Changing a nanobody against a cupin domain-containing protein

The target is a cupin domain-containing protein from Chloroflexota, possibly one domain of it: MNDNNFLSSGMVDPVEMLPGVHRRTMVTTDDMMLVEITLDKGAVVPMHRHANHQVGYVISGEIELTIDGVVRVCKPGDSYAMPGNVDHRALAVTDCLVIDIFAPPREDYR

The starting nanobody, numbered sequentially rather than by an antibody scheme: DVQLQESGGGLVQAGGSLRLSCAASGSISSMDVVGWWRQAPGKEREFVARIEIGFPPLLADSVKGRFTISIDSAENTLALQMNRLKPEDTAVYYCFAAREPLYWGQGTQVTVSS

Computed backbone of the complex, before any changes:
């Protein structure tokens, strides 16, 4: 059994990807990668796209997502999906914590 | 590799103005997002202003109406015009630019005295 099948947030150092946006790459399998993202209030992930399919879930705070031109404020308990190559953007309305899952894994996040 | 250098900080009386500049070694106008964050003593870093490609400039609520952010393409600089300064604006101000990867400046101190 690979000991990397279990990780706690405290075991992973955050990487600042953008101002006020930090990633913790958590567990990864051949087909899926789970990433913990924190965003400080006012932080933005600019409009972009990637081939990886992405789904996510809001743990805390409020995040405004633009997905394929549709804008929604997501709150704790809400989920979202960015199919591969769909344009999306994120704006932190408050400090927020989300979980994102990528399929296939984001190689640049390993 | 882009290097950023802030200037224009200093000591100013409440109600006064300062203009911060951020000079870049690479093209600022080609970045996905550029802007300013600040950090007061003993506080977390907070958003001040940004310019994102395809969007109007955005200011934090606490500075909206008092601060203006702009890019001077000819000088390749990012500017923050700060008017009607308050003691609460006292902080180190950092410019940033991002287009994978993220670049930060070293910071410039702004002190607003009563």
């Amino acid at each position: 059994m690979n000991d990397n099948n279990f990780l706690s947030s405290g075991m992973v150092d955050p990487v600042e990807m953008l101002p006020g946006v930090h990633r913790r790459t958590m567990v990864t399998t051949d087909d899926m990668m789970l990433v913990e993202i924190t965003l400080d209030k006012g932080a933005v992930v600019p409009m972009h796209r990637h081939a990886n399919h992405q789904v996510g879930y809001v743990i805390s705070g409020e995040i405004e997502l633009t997905i394929d031109g549709v804008v929604r404020v997501c709150k704790p308990g809400d989920s979202y999906a960015m199919p591969g190559n769909v344009d999306h953007r994120a704006l932190a309305v408050t400090d927020c914590l989300v979980i994102d899952i990528f399929a296939p894994p984001r190689e640049d996040y390993r | 590799d882009v290097q950023l250098q802030e200037s224009g900080g200093g000591l100013v009386q409440a109600g006064g103005s300062l203009r911060l500049s951020c000079a870049a070694s690479g093209s600022i106008s080609s970045m996905d997002v550029v802007g300013w964050w600040r950090q007061a003593p003993g506080k977390e870093r907070e958003f001040v202003a940004r310019i994102e490609i395809g969007f109007p400039p955005l200011l934090a609520d606490s500075v909206k109406g008092r601060f203006t952010i702009s890019i001077d393409s000819a000088e390749n600089t990012l500017a923050l015009q700060m008017n009607r300064l308050k003691p609460e604006d006292t902080a180190v101000y950092y410019c940033f630019a991002a287009r994978e990867p993220l670049y930060w400046g070293q910071g410039t101190q702004v002190t607003v005295s009563s």

Every structure and binding outcome here is a computed prediction, not a measurement.

The first mutant is R50F+E52Y, in the binder's CDR2. R50 hydrogen-bonds to the backbone of target G42, touches V44 and sits near the like-charged R89, while E52 touches target P46 and forms a salt bridge with R89. The modelled interaction stays about the same, so the starting design is kept. The binder shifts, bringing F50 against target P19, V44 and P46, and Y52 against P46 and H48. New aromatic packing may roughly repay the lost polar bonds.

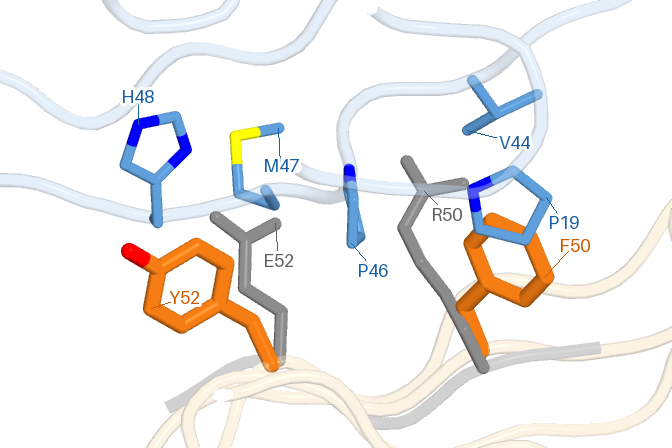
R50F+E52Y with the old binder laid onto the new pose, showing old side chains in gray, new ones in orange, and target P19, V44, P46, M47 and H48 in blue. Here and below, any dashes link polar atoms that lie close in one sampled model; the description keeps to bonds found in a majority of the models.

V33L changes a CDR1 residue whose only target contact is P46. The modelled interaction gets stronger, and this becomes the best design so far. L33 reaches target P19 and V44 as well as P46. Leucine is one carbon longer than valine, which probably lets it cover more of this nonpolar patch.

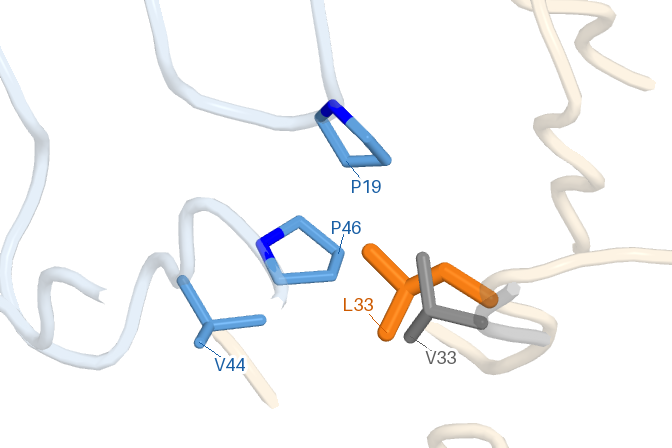
V33L beside target P19, V44 and P46.

F55Y adds a hydroxyl to the CDR2 ring that rests against target R89. Predicted binding is essentially unchanged, and F55 stays. Tyrosine meets the same arginine, suggesting that the ring makes the contact and the hydroxyl adds little.

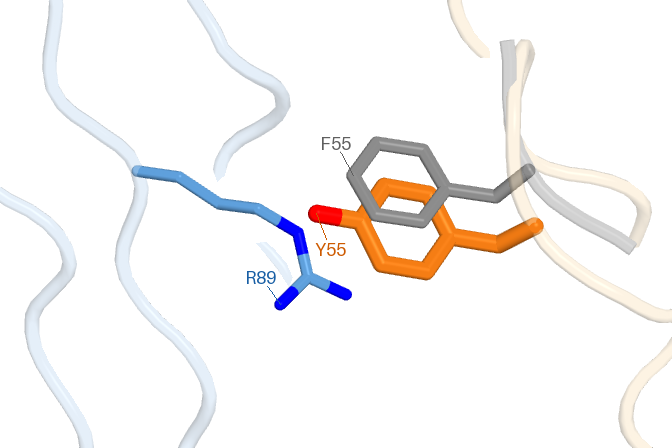
F55Y beside target R89.

F96K puts a lysine in CDR3, where phenylalanine lies against target P19. The modelled interaction becomes far weaker, and the change is dropped. No reliable pose emerges, so the new contacts are unknown. One possible cost is burying a charge beside a proline, which cannot neutralize it.

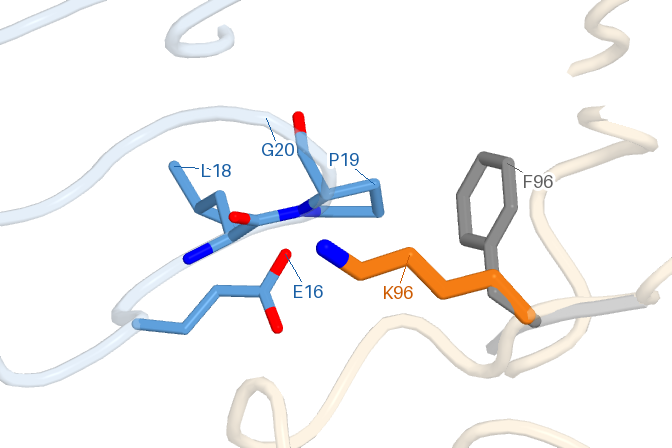
F96K laid onto the earlier design's pose, with target E16, L18, P19 and G20.

S29D introduces an acid at a CDR1 position with no consistent target contact. It makes little difference to the modelled interaction and is not kept. D29 finds no steady partner either, probably because it lies too far from the target.

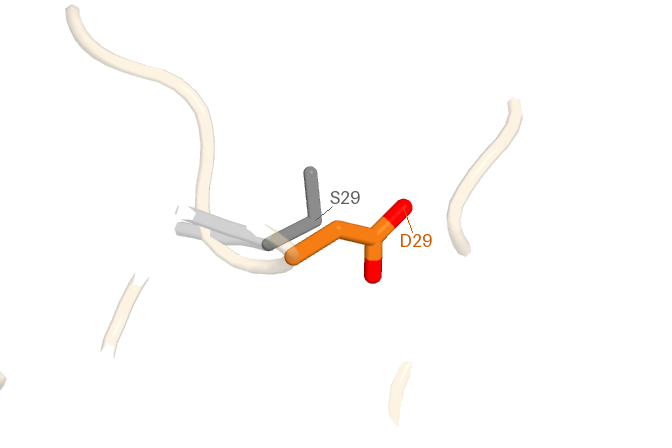
S29D, with no target residue close enough to draw.

F96R swaps the ring on target P19 for arginine. The result is a much weaker modelled interaction, so F96 remains. The binder cannot be placed with confidence. As with lysine, a long, positively charged side chain seems a poor fit here.

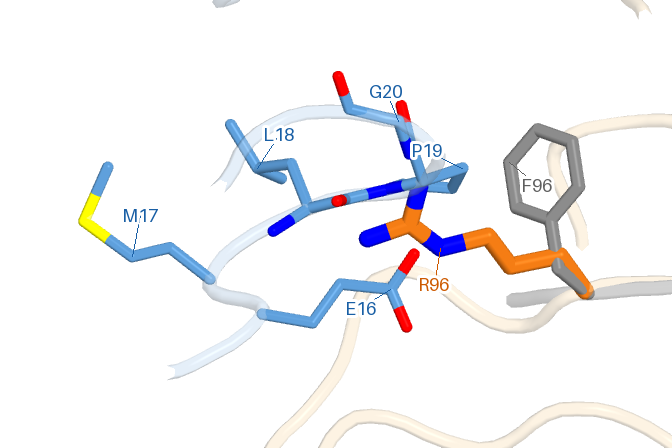
F96R laid onto the earlier design's pose, with target E16, M17, L18, P19 and G20.

F96I+L102E alters two CDR3 residues: F96 touches target P19, and L102 lies along target E16, M17, L18 and P19. The modelled interaction weakens sharply, and neither change is kept. There is no trustworthy pose to inspect. Glutamate would replace nonpolar packing with a negative charge near target E16, but its effect cannot be separated from that of the isoleucine.

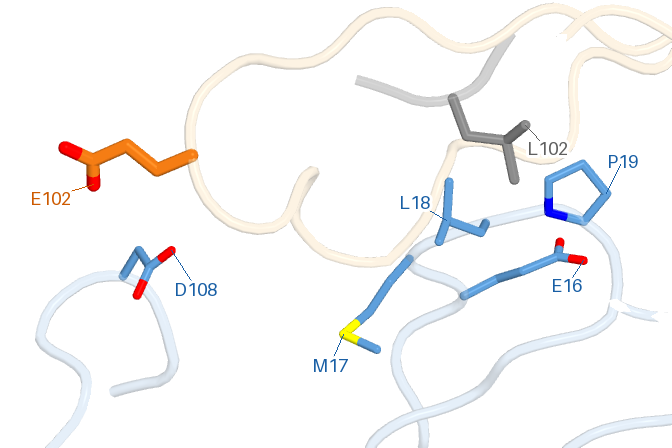
L102E laid onto the earlier design's pose, with target E16, M17, L18, P19 and D108.

L33Y+F96Y places tyrosines at two positions that share target P19, with L33 also touching V44 and P46. Predicted binding is far weaker, and the V33L design remains the best so far. The pose is uncertain. Two large rings may crowd the proline, though either change alone could be responsible.

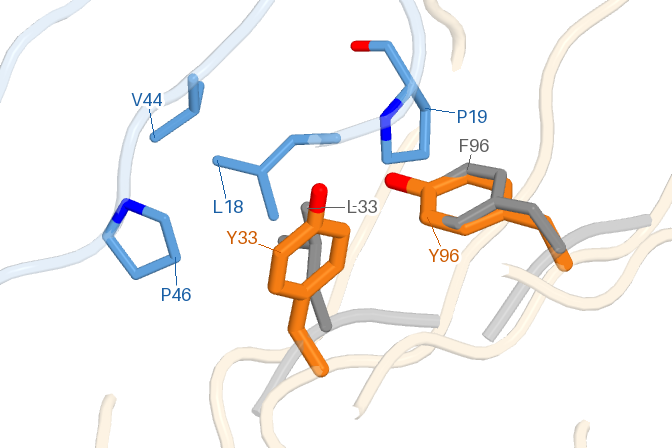
L33Y+F96Y with target L18, P19, V44 and P46.

F96N replaces the phenylalanine on target P19 with a small, neutral amide. The modelled interaction gets much stronger, and F96N joins V33L in the best design so far. N96 still touches P19, binder E52 gains a contact with target V44, and binder E100 is no longer close to the like-charged target D108. A compact, uncharged residue may let the binder settle better than a ring or a long charged chain does, although these modest contact differences do not fully explain so large a gain.

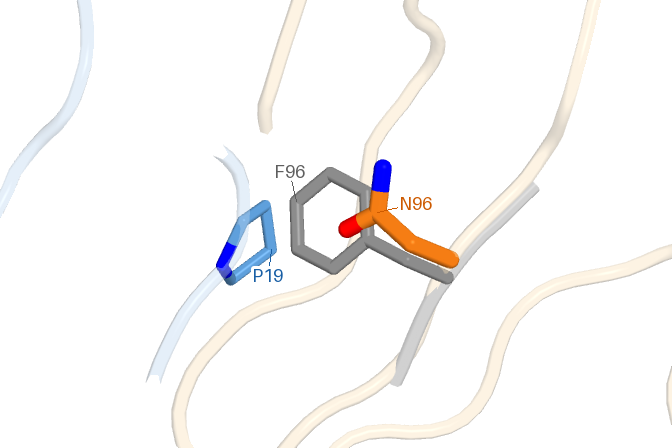
F96N beside target P19.

R50Q+N96F removes the charge from the residue that meets target G42 and V44 near R89, and restores the ring where N96 touches target P19. This greatly weakens the modelled interaction, so R50 and N96 stay. Q50 keeps the backbone hydrogen bond and the V44 contact, and F96 touches P19. However, binder L33 trades target P19 for P46, and binder E52 leaves target V44 and bonds to the backbone of M47. Undoing F96N plausibly explains much of the loss, but the share due to R50Q is unknown.

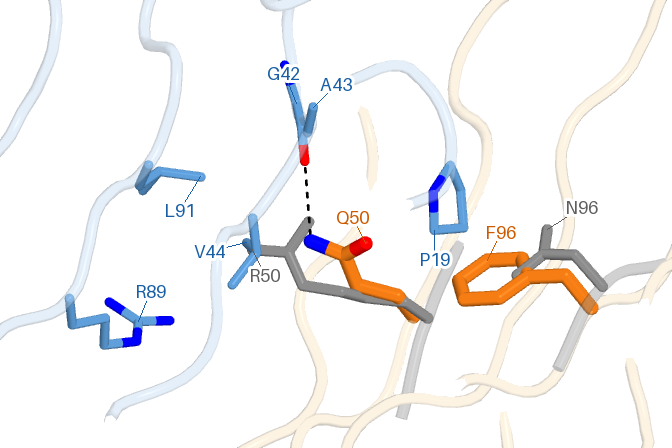
R50Q+N96F with target P19, G42, A43, V44, R89 and L91.

F55Y is now made in the design carrying L33 and N96, where F55 still leans on target R89. The modelled interaction holds about level, and phenylalanine is retained. Y55 makes the same contact, so the two rings again appear interchangeable.

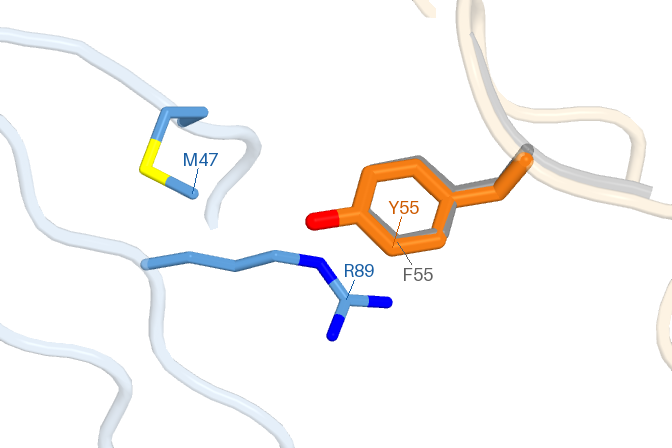
F55Y with target M47 and R89.

L102W enlarges the CDR3 residue that, in this design, touches target E16, L18 and P19. A far weaker modelled interaction follows, and leucine stays. W102 touches target M17 and L18 and hydrogen-bonds to the M17 backbone, but loses E16 and P19. The bulky ring probably cannot sit where leucine does, and the added hydrogen bond does not appear to compensate.

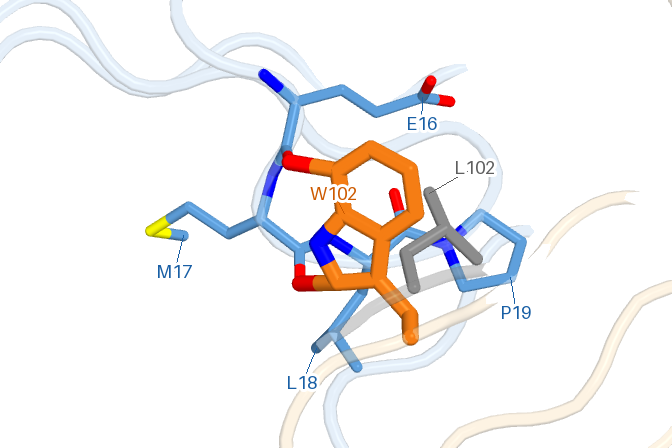
L102W with target E16, M17, L18 and P19.

P56S+P101N replaces two binder prolines, in CDR2 and CDR3, neither in steady contact with the target. The modelled interaction strengthens, and both changes enter the best design so far. S56 and N101 also lack steady target contacts, so direct contacts do not explain the gain. Proline restricts the backbone, and removing it may help neighbors such as binder F55 or L102 settle, but neither change can be credited alone.

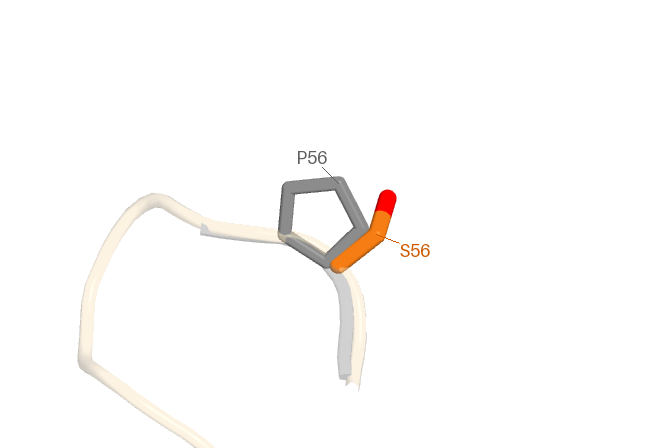
P56S, with no target residue close enough to draw.

E52Y+L102F introduces two aromatic rings. E52 touches target V44 and forms the salt bridge with R89, while L102 covers target E16 through P19. Predicted binding drops steeply, and both changes are discarded. No dependable pose results. Loss of the salt bridge, extra bulk at binder position 102, or both could be the cause.

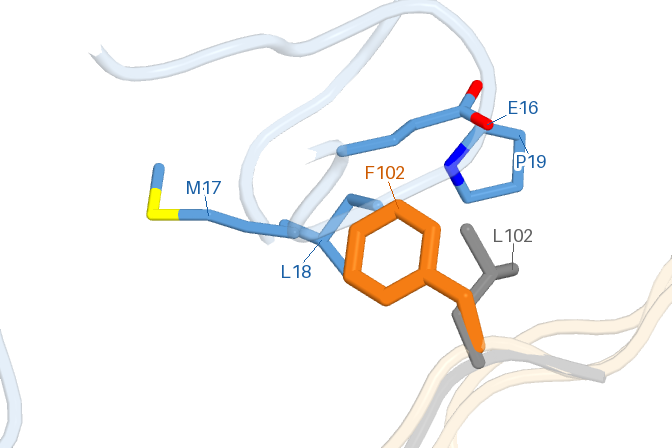
L102F laid onto the earlier design's pose, with target E16, M17, L18 and P19.

E52D+F55I changes two partners of target R89: the acid that pairs with it and touches V44, and the ring that rests on it. The modelled interaction is much weaker, leaving the best design so far as it is. The binder has no reliable placement. A shorter acid and a missing ring may together loosen the hold on the arginine.

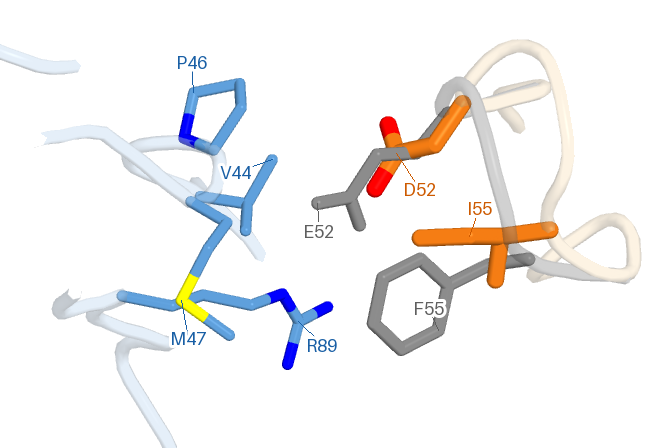
E52D+F55I laid onto the earlier design's pose, with target V44, P46, M47 and R89.

E52D alone shortens the acid that meets target V44 and R89 by one carbon. Here the modelled interaction weakens greatly, and E52 is kept. D52 still forms the salt bridge but no longer touches V44. Charge alone therefore seems insufficient, and glutamate's length probably lets it pack and pair at once.

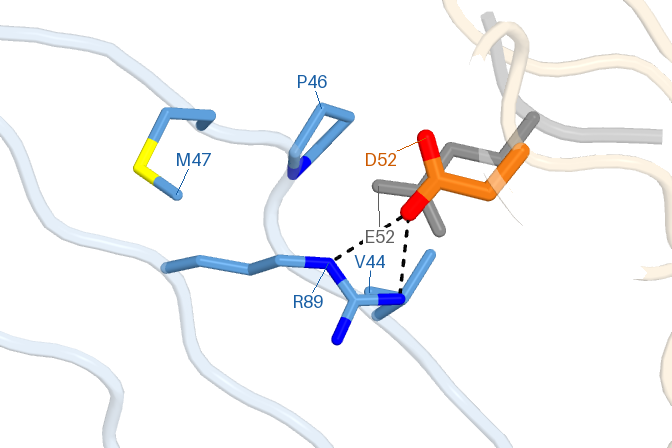
E52D with target V44, P46, M47 and R89.

L33V restores the original valine where leucine touches target P19 and V44. The modelled interaction gets weaker, so leucine stays. V33 touches only target P46, which binder D32 now meets too. This supports the idea that leucine helps through its longer reach.

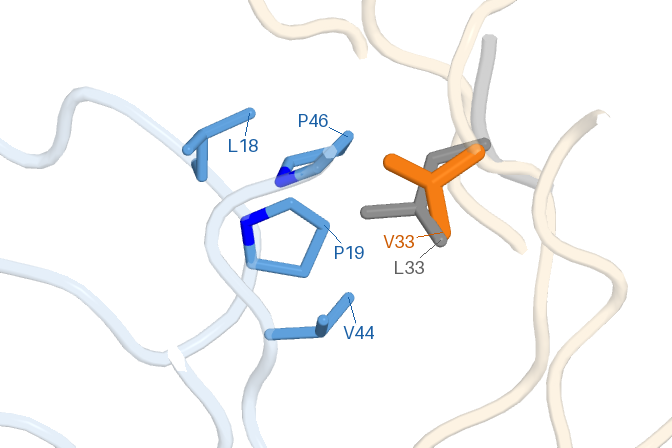
L33V with target L18, P19, V44 and P46.

The best design overall is V33L+P56S+F96N+P101N, with a confidently predicted interface and a far stronger modelled interaction than the starting nanobody.

Its sequence is: DVQLQESGGGLVQAGGSLRLSCAASGSISSMDLVGWWRQAPGKEREFVARIEIGFSPLLADSVKGRFTISIDSAENTLALQMNRLKPEDTAVYYCNAARENLYWGQGTQVTVSS

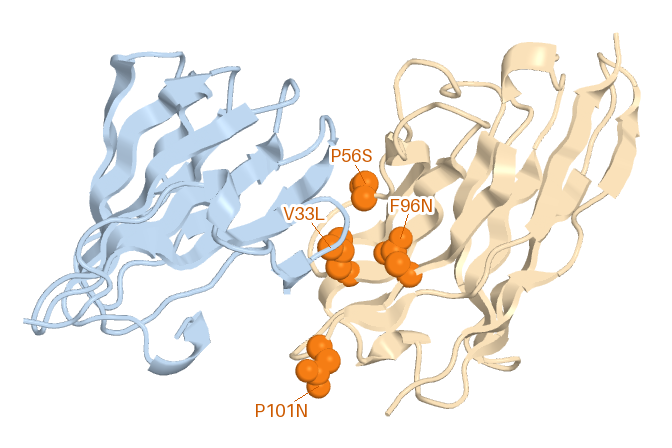
The whole final complex, with the target in pale blue, the binder in pale orange and the side chains that differ from the start as orange spheres.

Against this target, the predictions favor a binder that surrounds target P19 with modestly sized, uncharged side chains. That means leucine at binder position 33 to span target P19 and V44, asparagine at 96, and leucine at 102 to lie along target E16 through P19. Near target R89 they favor glutamate at binder position 52, long enough to touch V44 as well, and accept either phenylalanine or tyrosine at 55. Serine at 56 and asparagine at 101 are favored as a pair over the prolines.

The rest of the modelled interface rests on residues never changed on their own. Binder R50 bonds to the backbone of target G42, which binder F47 also touches. Binder W37 and W104 flank target P19, and binder R45 and W104 hold target E16 through a salt bridge and a hydrogen bond.

The predictions argue against long positive side chains or a return to phenylalanine at binder position 96, tryptophan at 102, and shortening the side chain at 33 or 52. Tyrosines at 33 and 96, isoleucine at 96, and glutamate or phenylalanine at 102 are also suspect, though they appear only in paired changes.